# Refining a minibinder against a type III secretion protein

The target was a type III secretion protein from Burkholderiales, possibly a single domain of it: MSSNQNPVLQSLRSLTKKFDASTDGIADFQRRQTNGEQPDPEEFTRLLSQQSVTHSAMNAQFSLLQKPLKTVLNETR

The starting design was a 90-residue minibinder: MAEDLIRELIEIIEKENKKLKKLLKKLYKLIGELKEALDDDDRDDDRIIELVKEILELLEEFRKVASETIKNEDKLMKIVEEERKKKKKK

The predicted pose of the binder on its target:
């Protein structure tokens, strides 16, 4: 992997960290409920919102990858 | 009723998120392989074409699953907010 990577790929790595963090947070929220704690529902909604925004941002970054990939197909064929 | 739907949506979202994680891992692997194939002095065009096709298919699969996950997350957020309003209204 090169040292100065494509900005889209760098953004996707950052978004992947946010995706993992929100997923871990949701799992932790569920664990706290199972342990008899009463975690705040607002925290759960915030985690869902963060994950939804992260998914949308990933789709946008993927759209930026499609053009150069299709160009490779056209020029290599 | 509301509790059952909330439980069901959480389970669906969890499964969708696991699938999305698998797609992301595969995407990063394939992108790395494509970069190496493009940088190779002995360029293999058949290999490059196959990698690009696989990546494009993966991006479409991610989009489909992510779209469903977003819909389920939005639905769940609405249900949780409506339940909060009911409990606040005594």
């Amino acid at each position: 992997m090169s040292s100065n990577q494509n900005p889209v790929l760098q953004s996707l790595r950052s978004l992947t960290k946010k995706f993992d963090a929100s997923t871990d947070g949701i799992a932790d929220f569920q664990r706290r409920q199972t342990n008899g704690e009463q975690p705040d529902p607002e925290e759960f909604t915030r985690l869902l919102s963060q994950q939804s925004v992260t998914h949308s941002a990933m789709n946008a970054q993927f759209s930026l990858l499609q053009k150069p990939l299709k160009t490779v197909l056209n020029e290599t064929r | 009723m509301a509790e059952d739907l909330i439980r069901e949506l959480i389970e669906i979202i969890e499964k969708e998120n696991k699938k999305l994680k698998k797609l992301l891992k595969k995407l990063y692997k394939l992108i790395g392989e494509l970069k190496e194939a493009l940088d190779d002095d002995d360029r293999d065009d058949d290999r490059i074409i196959e990698l690009v096709k696989e990546i494009l298919e993966l991006l479409e699969e991610f989009r489909k699953v992510a779209s469903e996950t977003i819909k389920n997350e939005d639905k769940l957020m609405k249900i949780v907010e409506e339940e909060r309003k009911k409990k606040k209204k005594k």

The site was a long helical surface. The binder's first helix lay mainly against target L9, R13, T16, F19 and D20. Its second ran from target F44 and L48, past H55, M58 and F62, to L69 and L73.

Nothing was measured in a lab: all structures were predicted, and each effect was judged from the computed interface. Each trial mutated the best design so far and was compared with it. Residues belong to the binder unless marked as the target's.

## Trial 1: N17->S

N17, in the first helix, packed against target F19 and hydrogen-bonded to target Q51 and H55. With serine there, the modelled interaction got weaker, and the mutation was dropped. S17 still touched target F19 but made neither hydrogen bond, probably because it was too short.

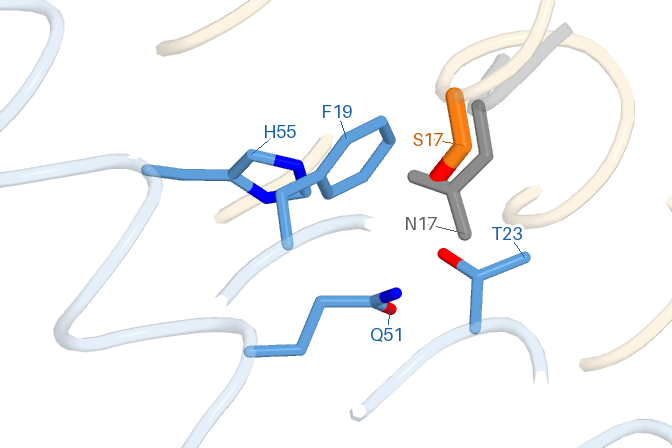
N17->S near target F19, T23, Q51 and H55, with the old side chain gray, the new one orange and target residues blue. The close-ups each come from a single predicted structure, whose polar contacts are dashed; the text counts only contacts that most of the models share.

## Trial 2: I55->T

I55, in the second helix, rested on target L69. Threonine left the modelled interaction about the same and was not kept. It touched the same leucine, suggesting that a smaller branched side chain was enough.

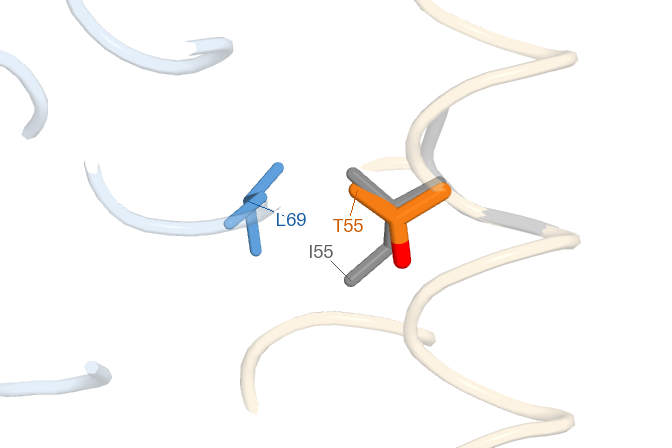
I55->T beside target L69.

## Trial 3: L59->A

L59, midway along the second helix, packed against target F62. Alanine made the modelled interaction stronger, giving a new best design so far. A59 kept the contact, while L24 gained one with target F62, I49 with target R77 and R63 with target N59. Removing bulk may have let the helices settle more closely.

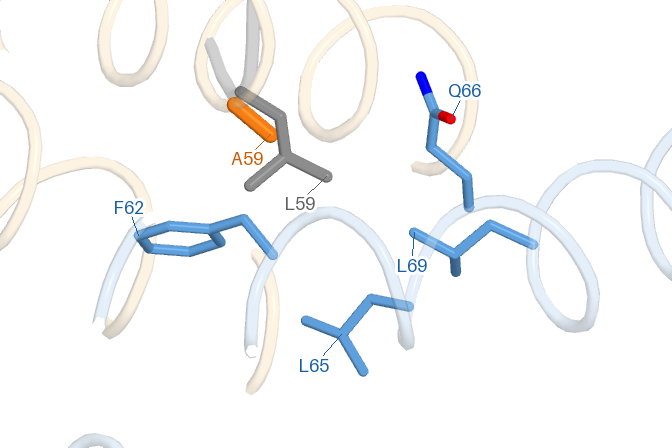
L59->A among target F62, L65, Q66 and L69.

## Trial 4: L24->S, I49->E, A59->L, R63->S

L24, in the first helix, touched target F19, M58 and F62. In the second, I49 met target L73, T76 and R77, A59 met target F62, and R63 met target N59. The modelled interaction weakened, so the set was discarded.

S24 only grazed target M58, and E49 retained just target L73. L59 stayed on target F62, and S63 hydrogen-bonded to target N59. Lost hydrophobic packing and restored bulk at 59 were plausible causes, but could not be separated.

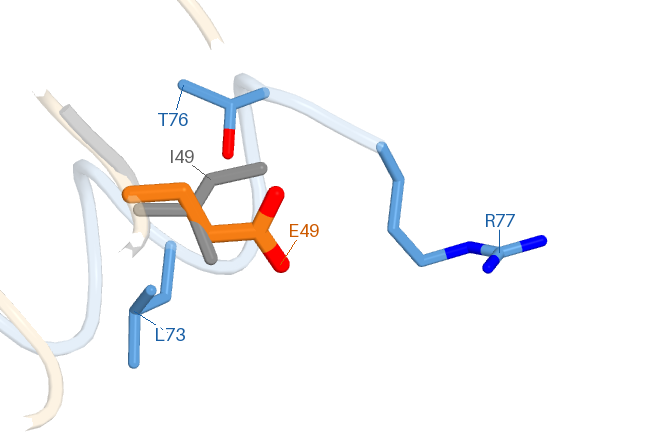
I49->E beside target L73, T76 and R77.

## Trial 5: E73->A

E73, late in the second helix, lay against target Q51 and S52 and hydrogen-bonded to the latter's backbone. Alanine produced a much weaker modelled interaction and was rejected. A73 touched only target L48, and the salt bridge from K21 to target D20 disappeared. This polar patch seemed to need a partner with reach and hydrogen-bonding ability.

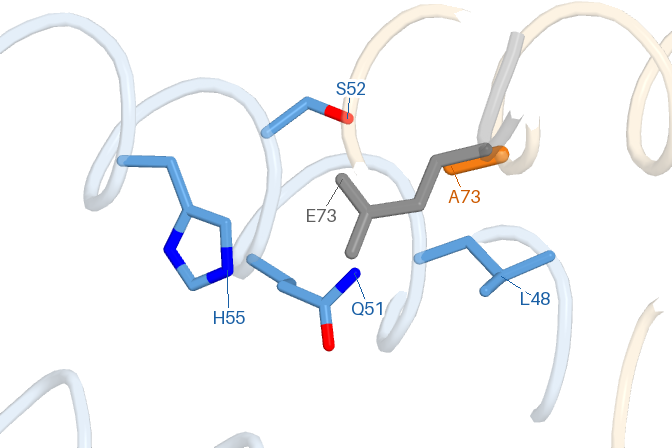
E73->A near target L48, Q51, S52 and H55.

## Trial 6: R43->Q, I48->N, F62->Y, M77->D

R43, in the loop, and I48, in the second helix, brushed target T76 and V72, respectively. Farther along, F62 packed against target M58 and F62, and M77 against target T45, L48 and S49. Together the mutations greatly weakened the modelled interaction, and none was kept.

The binder shifted position. Q43 and N48 had no stable contacts, Y62 kept the old partners, and D77 only skimmed target T45 and L48. A short, charged side chain on a partly hydrophobic patch was one possible cause.

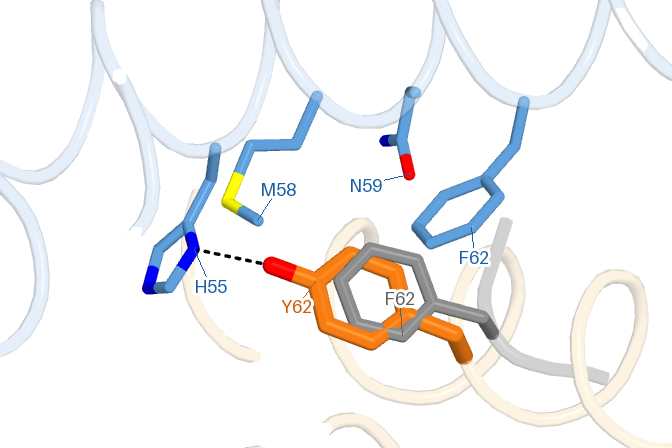
F62->Y near target H55, M58, N59 and F62.

## Trial 7: F62->L

Binder F62, which touched target M58 and F62, was now mutated alone. The modelled interaction came out weaker, and phenylalanine stayed. L62 held target F62 but lost target M58, while L24 lost target F19 and I49 lost target L73 and R77. These scattered changes did not point to a clear cause.

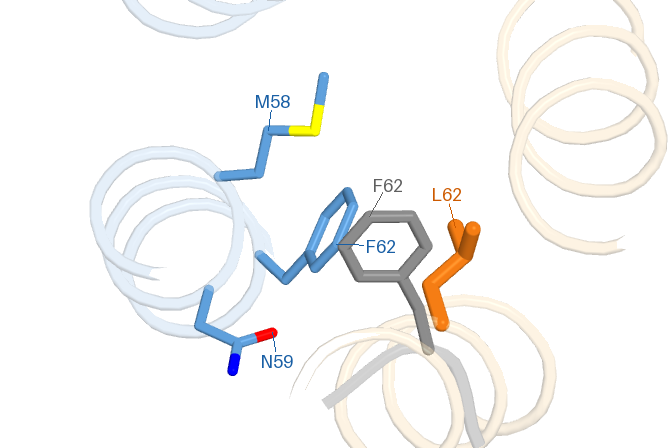
F62->L beside target M58, N59 and F62.

## Trial 8: N17->H

N17 still touched target F19 and hydrogen-bonded to target Q51 and H55. Histidine made the modelled interaction far weaker and was discarded. No reliable binding arrangement emerged, so there were no new contacts to read. With serine apparently too short and histidine perhaps too bulky, asparagine seemed well sized for this spot.

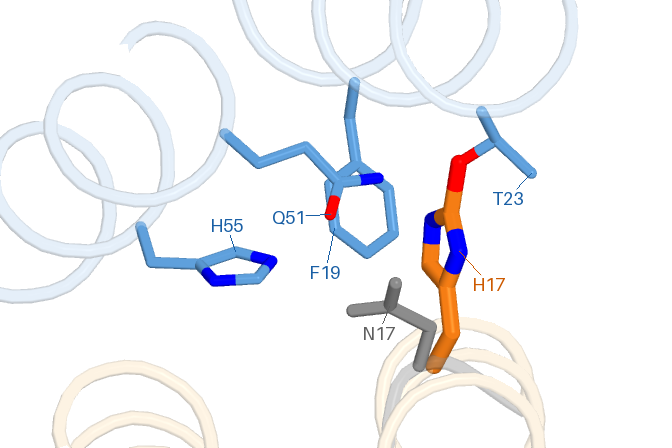
N17->H near target F19, T23, Q51 and H55.

## Trial 9: L24->N, E73->R, V80->I, R84->H

L24 lay on target F19, M58 and F62, and E73 on target Q51 and S52. Near the end of the second helix, V80 touched target F44 and T45, and R84 touched target P41. A large drop in the modelled interaction ruled this set out. The binder could not be placed with confidence, leaving the cause open, although polar asparagine was an unlikely match for the hydrophobic patch facing position 24.

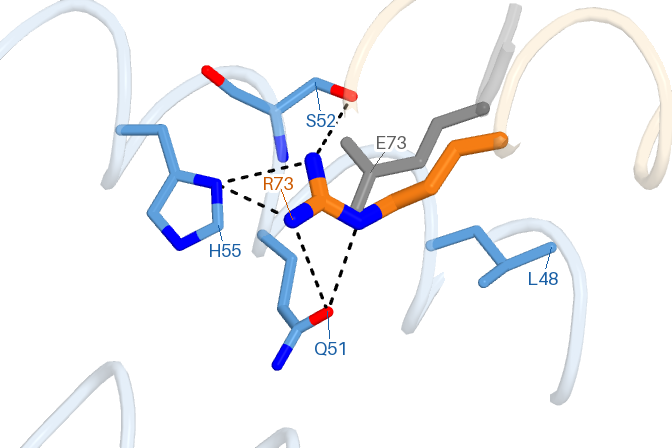
E73->R near target L48, Q51, S52 and H55.

## Trial 10: A66->V

A66, in the second helix, made only glancing contact with target H55 and N59. Valine weakened the modelled interaction and was not adopted. V66 packed against both residues, but L20 lost target F19, Y28 lost target L12 and D45 lost target T76. The added bulk may have pushed other parts of the interface apart.

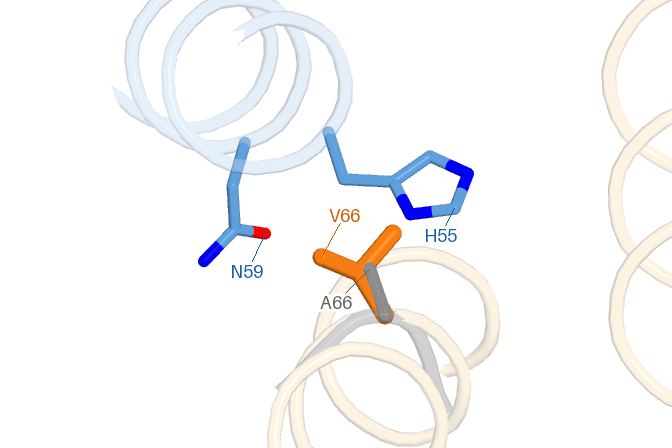
A66->V beside target H55 and N59.

## Trial 11: R63->K

R63, in the second helix, leaned on target N59. With lysine, the modelled interaction became much stronger, and this variant became the best design so far.

K63 packed against target N59 and F62, hydrogen-bonded to target S63 and Q66, and made a backbone hydrogen bond to target N59. L56 also gained contacts with target K70 and L73. Since the charge was unchanged, lysine's slimmer tip probably fitted this polar cluster better than arginine's broad one.

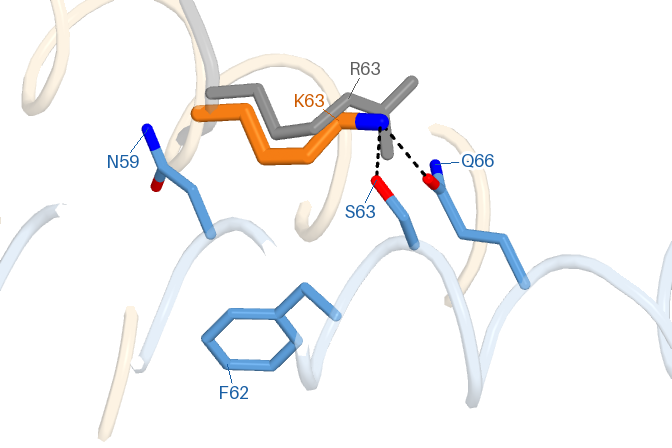
R63->K among target N59, F62, S63 and Q66.

## Trial 12: L56->Y

L56, in the second helix, touched target Q66, L69, K70 and L73, with a backbone hydrogen bond to the glutamine. The modelled interaction hardly changed, so leucine remained. Y56 reproduced those contacts, suggesting room for a ring but no benefit from one.

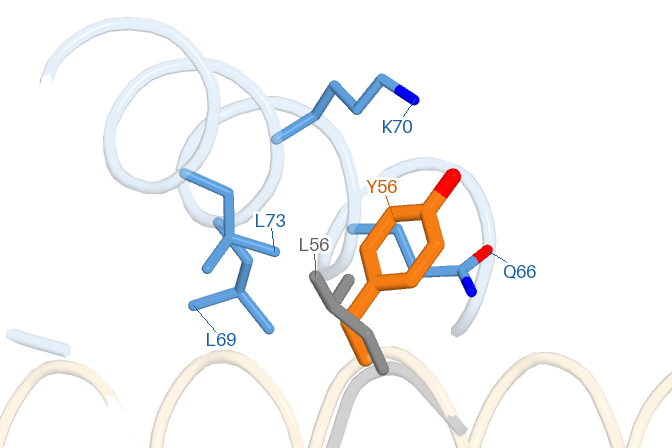
L56->Y against target Q66, L69, K70 and L73.

## Trial 13: L20->Y, L27->F, E73->H, L76->G

In the first helix, L20 touched target F19 and L27 touched target F62. In the second, E73 met target Q51 and S52, and L76 met target F44 and L48. The modelled interaction grew stronger, and all four mutations entered the best design so far.

Y20 spanned target F19, H55 and M58, while F27 reached target L9, L12, F62 and L65. H73 hydrogen-bonded to target Q51, S52 and the backbone of target L48. G76 nearly lost its contacts, though I6 now met target F44. Broader aromatic packing and new hydrogen bonds could both have helped, but no mutation could be credited alone.

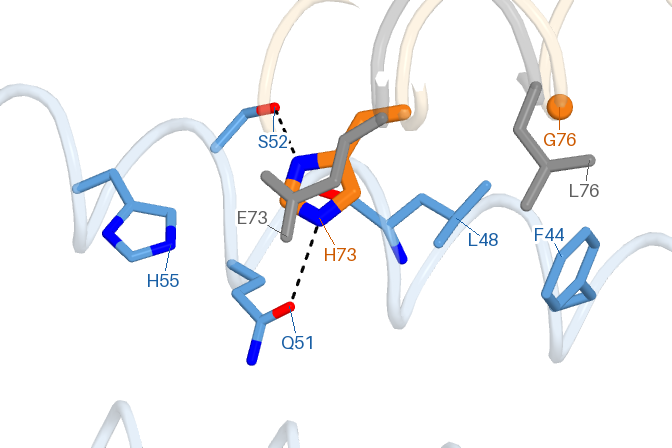
E73->H and L76->G near target F44, L48, Q51, S52 and H55.

## Trial 14: A66->Q

A66 now packed against target H55. Glutamine gave a weaker modelled interaction and was dropped. It added a contact with target N59, but Y28 lost packing against target T16, L56 against target L73 and A59 against target Q66. As with valine, a larger side chain here seemed to cost contacts elsewhere.

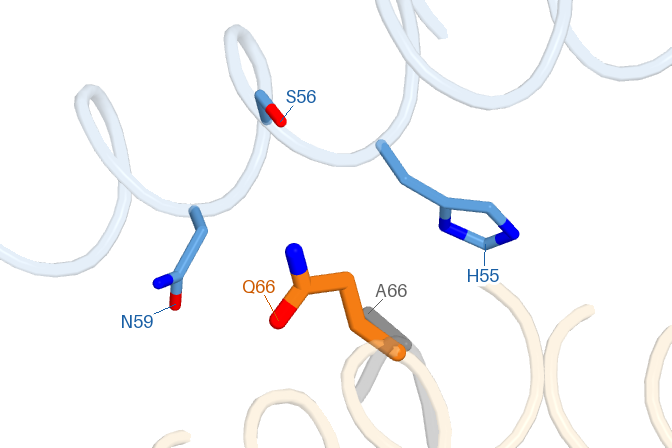
A66->Q near target H55, S56 and N59.

## Trial 15: F62->A

By this stage, binder F62 touched only target F62. Alanine made no real difference to the modelled interaction and was not retained. A62 kept the contact, and L24 gained one with the same target ring. Binder F62 thus appeared dispensable here; the earlier result with leucine came from a design with different neighbours.

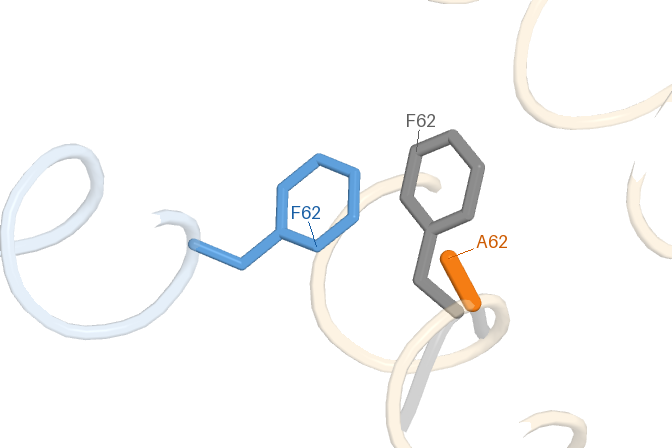
Binder F62->A beside target F62.

## Trial 16: Y28->F

Y28, in the first helix, packed against target R13 and T16 and hydrogen-bonded to target T16 and the backbones of target L12 and R13. The modelled interaction held about level, and tyrosine stayed. F28 lost the hydrogen bonds but packed against target L12 and R13, suggesting that the hydroxyl added little overall.

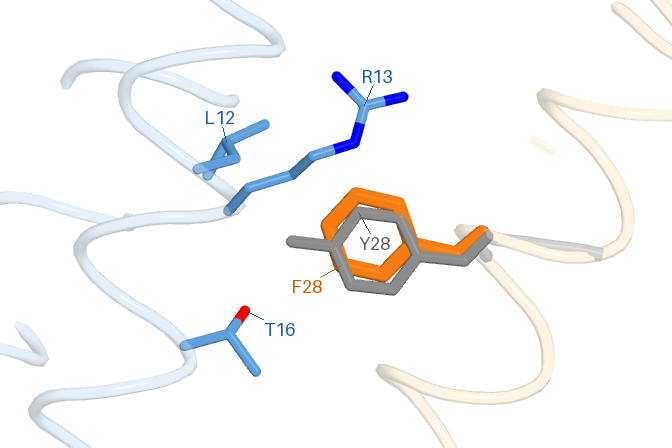
Y28->F near target L12, R13 and T16.

## Trial 17: E14->M, E60->M, F62->E, H73->Q

E14, in the first helix, hydrogen-bonded to the backbone of target A27, and E60, in the second, to target Q66. F62 touched target F62, and H73 hydrogen-bonded to target L48, Q51 and S52. The modelled interaction was essentially unchanged, and the set was not carried forward.

M14 packed against target I26 and A27, M60 grazed target Q66, and E62 still met target F62. Q73 kept histidine's packing partners and its hydrogen bond to target Q51. Each may have been tolerated, or gains and losses may have cancelled.

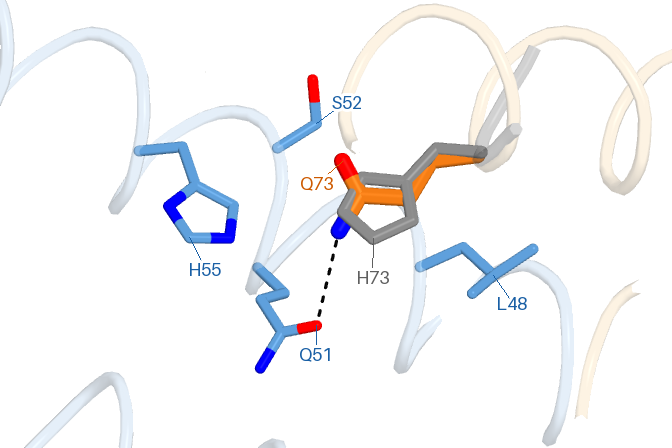
H73->Q near target L48, Q51, S52 and H55.

## Trial 18: K21->A, I55->V, H73->D, V80->E

K21, in the first helix, touched target F19 and formed a salt bridge with target D20. I55 met target L69, H73 met target L48, Q51 and S52, and V80 met target P41. The modelled interaction weakened sharply, and the set was rejected. With no trustworthy placement of the binder, the cause was uncertain. Removing the salt bridge and shortening residue 73 were both candidates.

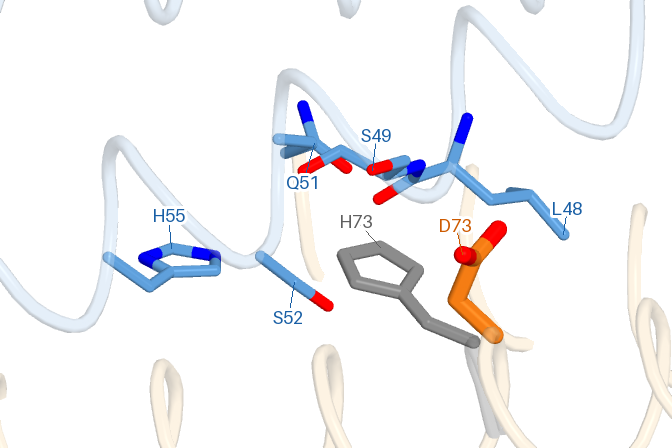
H73->D near target L48, S49, Q51, S52 and H55, with the variant laid onto the earlier design's pose.

## The final design

The best design overall came from trial 13: MAEDLIRELIEIIEKENKKYKKLLKKFYKLIGELKEALDDDDRDDDRIIELVKEILELAEEFKKVASETIKNHDKGMKIVEEERKKKKKK

It carried L20->Y, L27->F, L59->A, R63->K, E73->H and L76->G. Its interface was predicted with confidence, and its modelled interaction was much stronger than the starting design's.

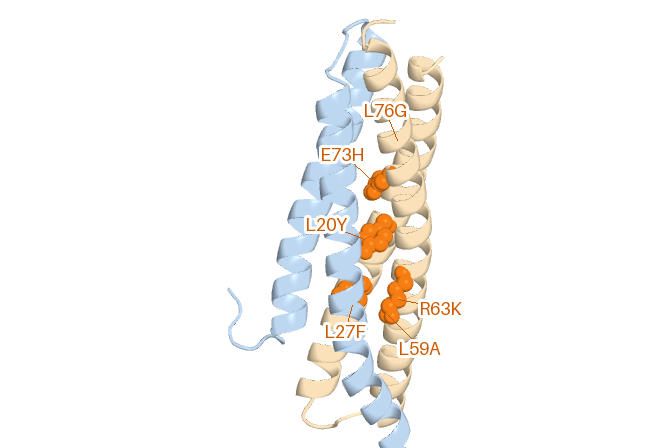
The final complex, with the target pale blue, the binder pale orange and side chains that differ from the start as orange spheres.

## What this target wants from a binder

The predictions favored well-fitted polar side chains at three positions: asparagine at 17 facing target Q51, lysine at 63 among target N59, S63 and Q66, and a hydrogen-bonding residue at 73 facing target Q51 and S52. Glutamate, histidine and glutamine all appeared workable at 73.

They also favored covering the target's hydrophobic surface, with Y20, L24 and F27 over target L12, F19, M58 and F62, although these positions were only mutated in groups. Alanine was preferred at 59 and 66, where larger side chains apparently hindered close packing. Positions 28, 55 and 56 tolerated the substitutions tried, while position 62 accepted alanine in the final design but not leucine in an earlier one.

The changes to avoid, on these predictions, were serine or histidine at 17, alanine at 73 and added bulk at 59 or 66. Less certainly, the grouped trials argued against polar residues at 24, aspartate at 77, arginine or aspartate at 73, and removing the salt bridge from K21 to target D20.